Target, the bacterial protein B174: MPVGGKWVKVASADELSNCQVMGVEAMGIPVALYSVDGEVFATADMCSHGKARLSDGYLDELEIECPLHQGTFDIRTGAPVKAPCVVPVQSFPARIENSEVLVFIDE

Starting antibody Fv: VH: EVQLQQSGAELARPGASVKLSCKASGYTFTDYDMQWVKQRPGQGLEWIGAIYPEDGRTRYIQNFKGKATLTADKSSSTAYMQLSSLASEDSAVYYCARMPDYDDDDLFEYWGQGTSVTVSS VL: DIVMTQSPASLSMAIGEKVTIRCITSTDVREFLNWYQQKPGEPPKLLISEANKLQPGVPSRFSSSGYGTDFVFTIENMLSEDVADYYCLQSKNMLSTFGGGTKLEIK

This is the structural model for those sequences.
């Protein structure tokens, strides 16, 4: 359980459900949000391999493909799945509360 | 030189399936996505989907899920599209096209010549 | 699916006139919008990628601008060889939708 951080409201649940993938900012940090089967996930929005935004990429089940190259990351953990990605991106705890998407930012 | 050679015209009955091919040469087949596009006579272009031949990953626009199936054979550098449950609205010219490398200065797309599919009773 | 509204559907222009074609998207596609030219009996040809990046070998009289949902394609000083159908294509999140097309003819 994270300590020393806080939950930040970043989007409406309806908006994320409609688009499935969106970029937001949480306390100045670019964050990619994902909606899969009613669950929400969050990672850093910047691809670790380059300067592309993961929120501009293709979401297939639980993998987000970087639009700059064909590498993919697990949206639950930020771990690289498919080459050429080898460096993980940060993941963040995320949840829906009162029709809002919240992301936990560790301070 | 990059070339995409598509298979010849198809005549099919309603309810049947056809499998179109797109043979690539002049580049490393597994390095680039291959996209597919439909054009009905006198109508506009419709994007169908794409395949990454290295590992066979596909993505489709919603309207073509269940209609089109994209595959690739790395050993022959050939991409395929199967169209199932053919109906009159599937009569069209179908193109394959190689997408450019997104992070590279190579901005060229290359297109096949198109394959005509005619669905008739 | 992102809905594309391309206008006008057809356009008759005299040699030397300025051609303007517009493309409106139903959601924000950022810079992920391309322009294609198609002549009769030929496959489409990519002219402009990422809203404003002119493909090598394409004459400078072709240009485009826009971001997000509203895009404009321009041909300065129309020539007879510019008679063709023109299409916008969005590719946000690596999924694509074409506009309805514009038939360009000589007046």

The starting design sits over target S55 and D56 in a helix, Y58 and E65 in strands, and nearby R53, G57, P67, L68, Q70 and K82. Binder residues are marked VH or VL and numbered sequentially along each chain. All structures and outcomes here come from computation, with no laboratory measurement behind them. Each variant is compared with the template, the best design so far.

Problem: What happens with E to D at position 31 and F to K at position 32 of VL?

Solution: The variant is a better predicted binder and becomes the template. In CDR-L1, VL F32 lies against target D56, whereas the lysine only grazes it. Position 31 makes no lasting contact either way. A positive charge may suit the acidic neighbor, but the contacts do not explain the gain.

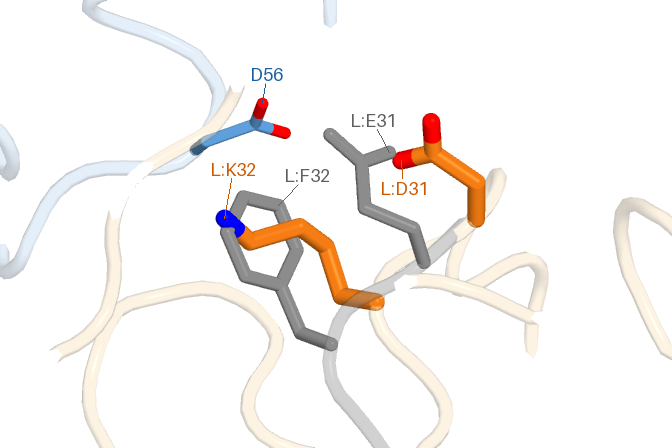
VL E31D and F32K beside target D56, with old side chains gray, new ones orange and target residues blue. Each close-up shows one of several predicted models, with close polar atoms joined by dashes; some don't hold up in repeat predictions, and the text doesn't count them.

Problem: What about D to E at VH position 103, with N to G at VL position 93?

Solution: This variant scores far below the template. It has no reliable modelled placement. VH D103 only brushes target K51 and A52, while VL N93 in CDR-L3 hydrogen-bonds to the backbone of S55, D56 and G57. Glycine has no side-chain amide to offer, making it the likelier cause.

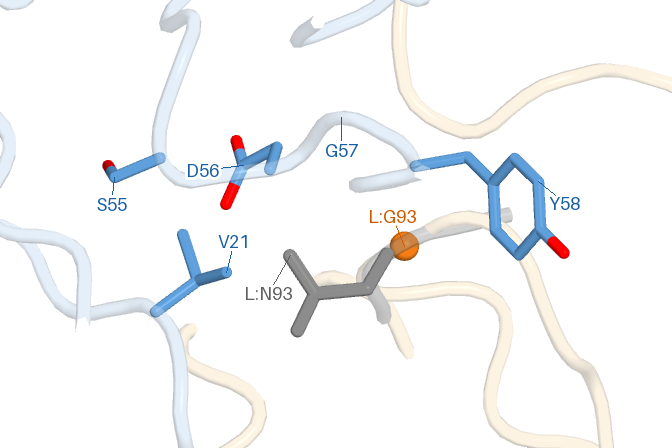
VL N93G near target S55, D56 and G57, overlaid on the earlier pose.

Problem: How does D to Y at VH position 55 fare alongside M to G at VL position 94?

Solution: It is predicted to bind much more weakly. The tyrosine in CDR-H2 gains a hydrogen bond to the backbone of target A83. However, glycine gives up the methionine's packing across G57, Y58, E65 and P67, and VL K92 loses its salt bridge to D56. Those losses probably outweigh the gain.

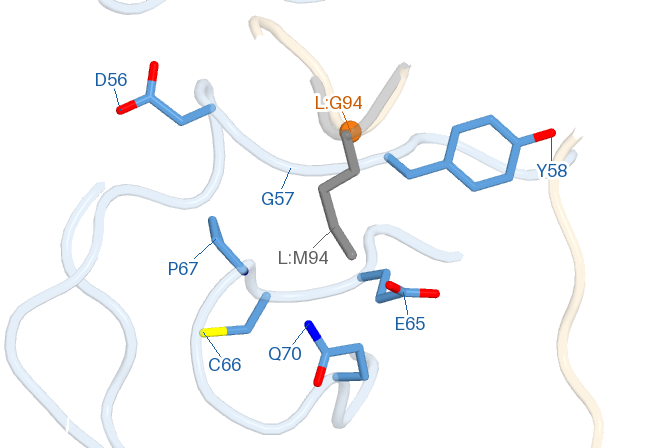
VL M94G with target G57, Y58, E65 and P67.

Problem: What follows from Y to W at VH position 52 and N to L at VL position 93?

Solution: A far poorer predicted binder results, with no trustworthy pose. In the template, VH Y52 rests on target Q70. Tryptophan may be too bulky there, and leucine cannot reproduce the asparagine's side-chain hydrogen bonds. Either mutation could be responsible.

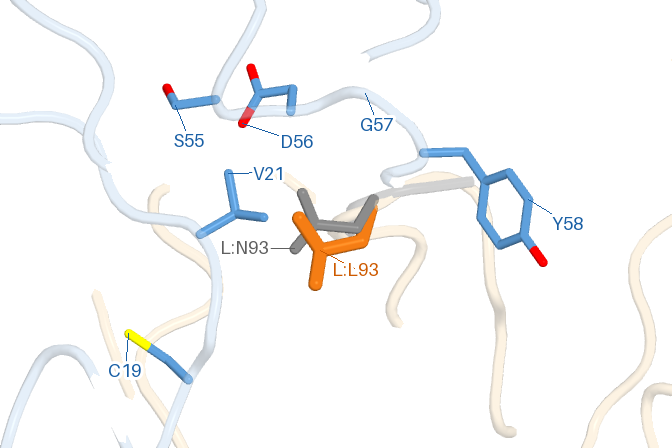
VL N93L beside target S55, D56 and G57.

Problem: What if Y to L at VH position 52 is paired with R to W at VL position 30?

Solution: The variant scores far lower. Again its placement is uncertain. Tryptophan removes the charge that lets VL R30 form a salt bridge with target D56, while leucine replaces the ring lying on Q70. The lost bridge is a plausible, unproven cause.

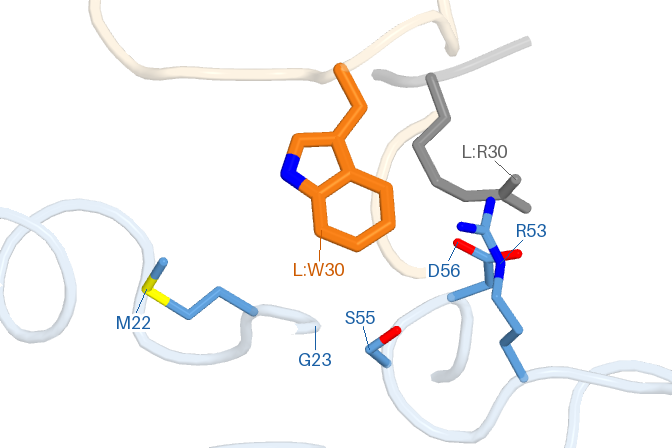
VL R30W near target R53 and D56.

Problem: What is the effect of Y to R at VH position 52 with M to G at VL position 94?

Solution: It is expected to be a weaker binder. The arginine keeps contact with target Q70 and adds a salt bridge to E65, but the glycine merely skims D56. The new charge pair apparently cannot replace the methionine's broad packing.

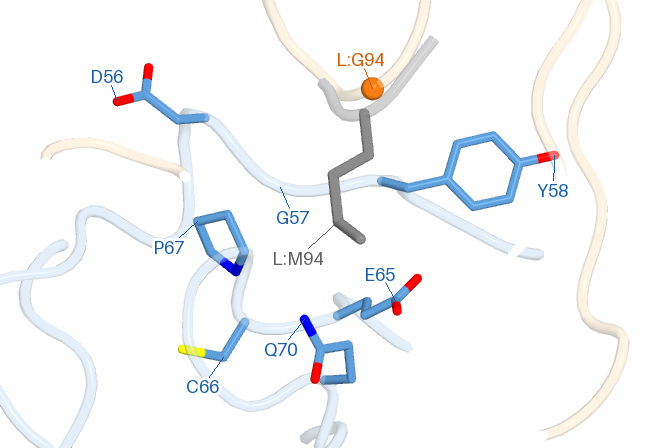
VL M94G with target D56, Y58, E65 and P67.

Problem: How do R to E at VH position 57 and M to Y at VL position 94 compare with the template?

Solution: They score far below it. No dependable pose emerges. VH R57 pairs with target E65 and hydrogen-bonds to the backbone of Q70, so glutamate would probably turn attraction into repulsion. A rigid tyrosine may also fit poorly where flexible methionine lies.

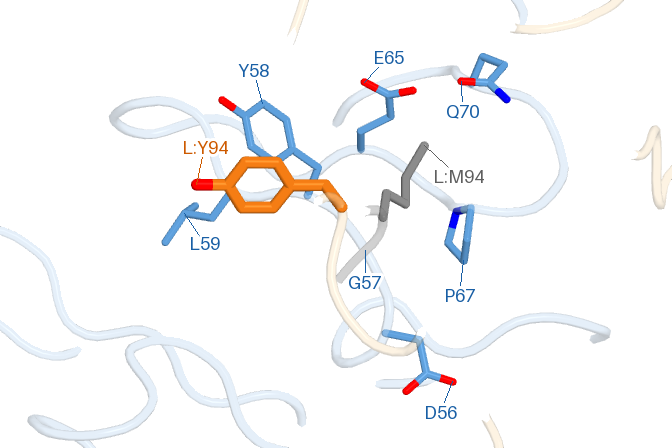
VL M94Y near target Y58, E65 and P67, overlaid on the earlier pose.

Problem: What comes of D to Y at position 55 and L to D at position 107 of VH?

Solution: This variant is predicted to bind more tightly, and both mutations enter the template. The old aspartate hardly reaches target K82, whereas tyrosine lies against A83 and P84, a nonpolar surface suited to a ring. Position 107 in CDR-H3 stays out of regular contact. Nearby VH Y102 gains hydrogen bonds to D56 and the R53 backbone, though VH R57 loses its bridge to E65. The result suggests that VL M94G drove the earlier drop involving this tyrosine.

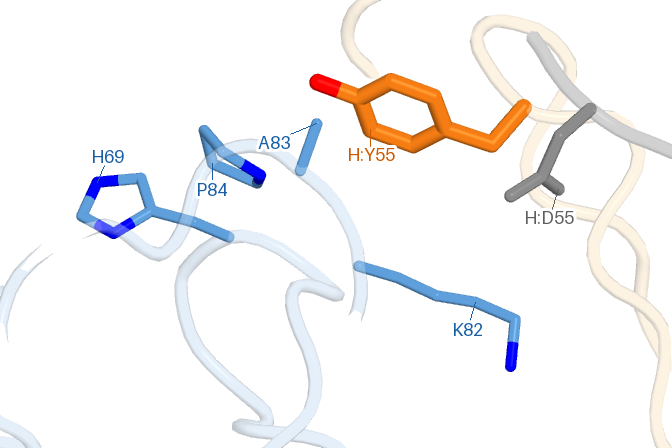
VH D55Y with target K82, A83 and P84.

Problem: What about Y to D at VH position 102, plus N to G at VL position 93?

Solution: The variant is a poorer predicted binder. Besides its hydrogen bonds, VH Y102 covers target A52, D56, P67 and L68, while the short aspartate only grazes K51 and L68. Glycine drops the bonds to S55 and G57. The pose shifts, probably because two anchors are lost together.

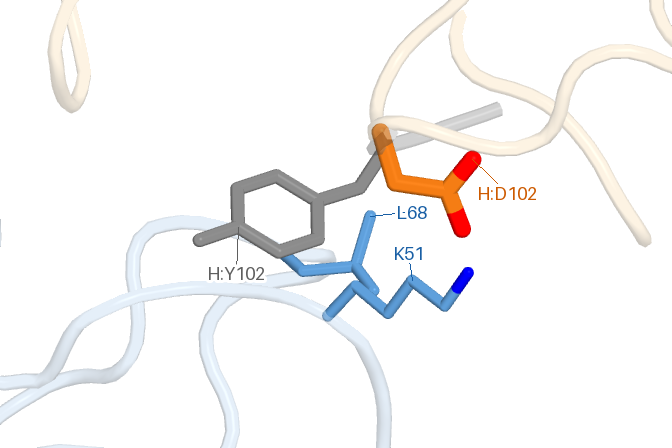
VH Y102D near target K51 and L68, with the old binder overlaid on the new pose.

Problem: What happens with N to R at position 93 and M to K at position 94 of VL?

Solution: Weaker binding is predicted. Arginine reaches target V21 and the C19 backbone but gives up the bonds to S55 and G57. Lysine forms a salt bridge with E65 and still touches P67, yet leaves G57 and Y58. Close fit seems to matter more here than added charge.

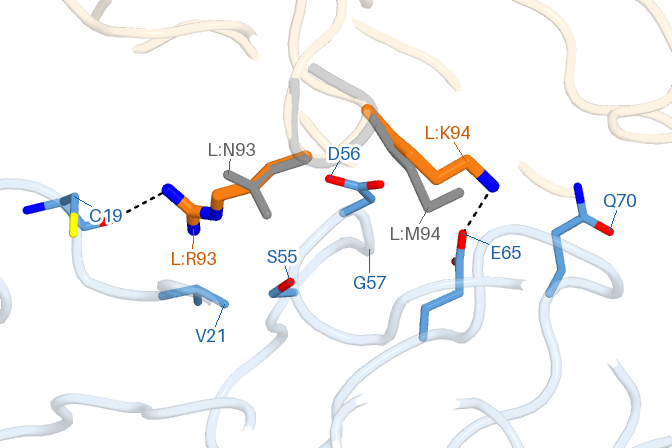
VL N93R and M94K with target C19, V21, S55, G57 and E65.

Problem: How do Y to L at position 55 and R to S at position 59 of VH fare?

Solution: They score far below the template. Leucine sits on target Q70 instead of A83 and P84. Serine still touches Y58, as the arginine does, but offers less surface. VH R57 also trades its Q70 and K82 contacts for the E65 bridge, so the cost may be spread across CDR-H2.

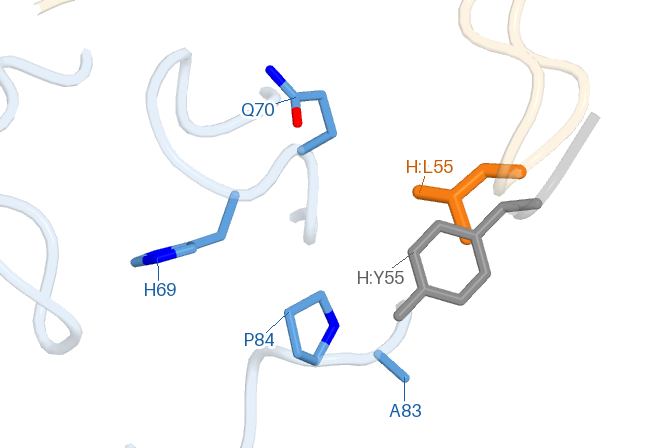
VH Y55L with target Q70, A83 and P84.

Problem: What is the result of Y to D at position 52 and P to A at position 53 of VH?

Solution: The variant is expected to be a stronger binder and takes over as the template. Aspartate exchanges packing on target Q70 for a hydrogen bond to H69, and VH R57 regains its bridge to E65. These bonds may offset the aspartate's nearness to the like-charged E65. Position 53 has no persistent contact, although removing proline could relax the loop.

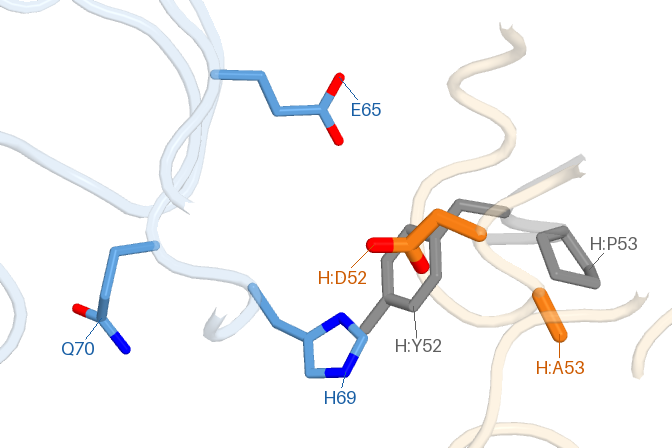
VH Y52D and P53A with target E65, H69 and Q70.

Problem: What if R to G at VH position 57 accompanies R to G at VL position 30?

Solution: It is predicted to bind far more weakly. Neither glycine holds a contact. The salt bridges to target E65 and D56 both vanish, along with VH R57's hydrogen bond to the A83 backbone. At least one arginine therefore appears important.

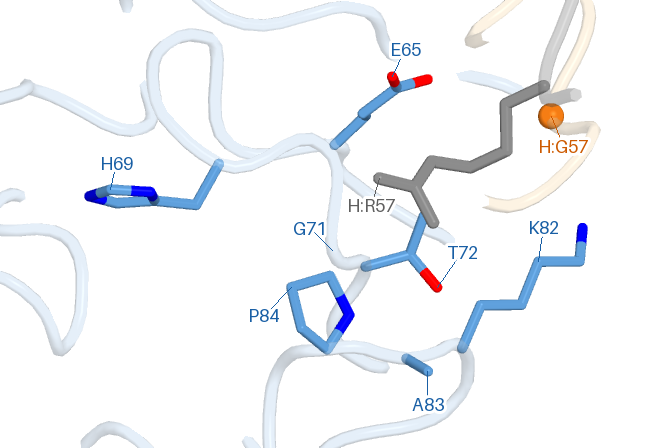
VH R57G near target E65 and A83.

Problem: What about Y to K at position 55 and D to F at position 103 of VH?

Solution: This variant scores below the template. Lysine keeps contact with target P84 and bonds to the H69 backbone, while phenylalanine adds K51 to the aspartate's contact with L68. VL M94 slips off E65, but the contacts give no clear reason for the decline.

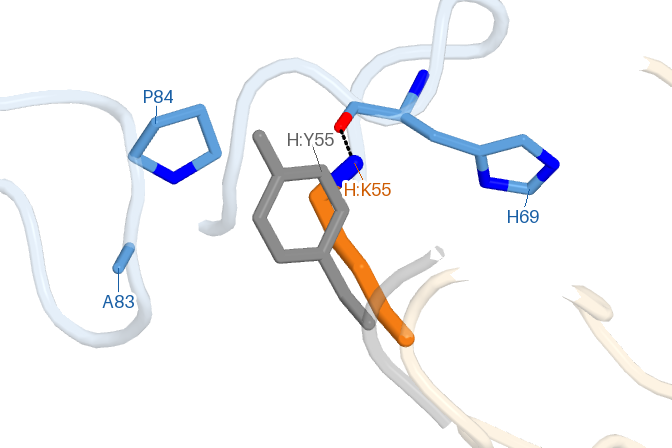
VH Y55K with target H69, A83 and P84.

Problem: What follows from T to N at position 27 and L to G at position 95 of VL?

Solution: The variant is a much poorer predicted binder, and its pose is unreliable. VL T27 only brushes target N18 and C19, whereas VL L95 rests on Y58. Removing that hydrophobic support, and perhaps loosening CDR-L3, is the likelier explanation.

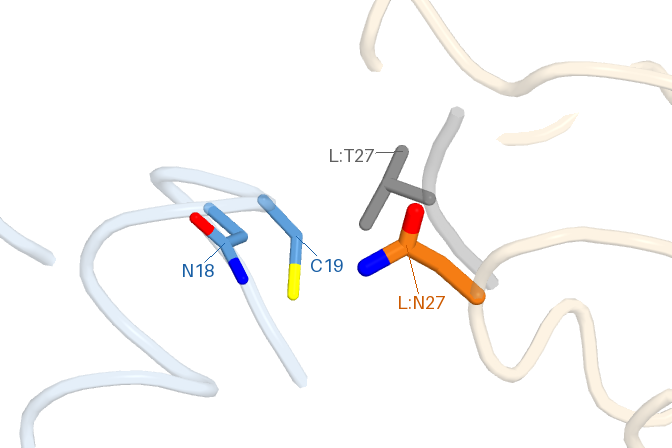
VL T27N near target N18 and C19.

The best design carries VL E31D and F32K with VH Y52D, P53A, D55Y and L107D. It scores far above the start, with a confidently modelled interface.

Final design: VH: EVQLQQSGAELARPGASVKLSCKASGYTFTDYDMQWVKQRPGQGLEWIGAIDAEYGRTRYIQNFKGKATLTADKSSSTAYMQLSSLASEDSAVYYCARMPDYDDDDDFEYWGQGTSVTVSS VL: DIVMTQSPASLSMAIGEKVTIRCITSTDVRDKLNWYQQKPGEPPKLLISEANKLQPGVPSRFSSSGYGTDFVFTIENMLSEDVADYYCLQSKNMLSTFGGGTKLEIK

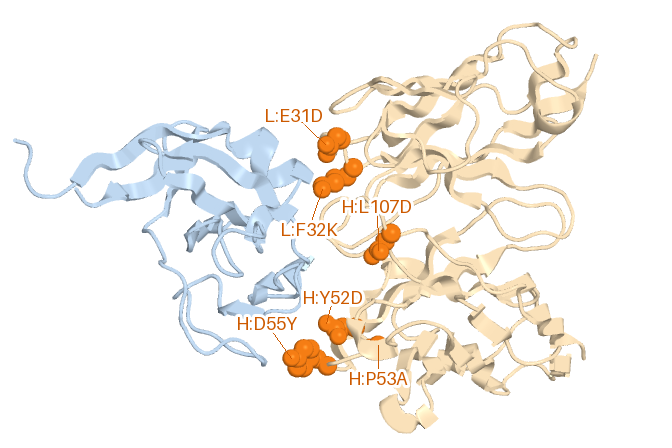
The final complex, with the target pale blue, the binder pale orange and side chains that differ from the start as orange spheres.

Because the mutations come in pairs, individual roles remain inferences. The predictions favor VL N93 bonding to the target backbone at S55 and G57, with hydrophobic VL M94 and L95 covering the Y58 patch alongside VH R59. They favor arginines at VH 57 and VL 30 facing target E65 and D56, tyrosine at VH 102 spanning A52, D56 and P67, and tyrosine at VH 55 against P84. A small hydrogen-bond acceptor at VH 52 appears to suit H69. They disfavor glycine at VL 93 to 95, loss of the arginines, and new charges bought at the expense of close packing.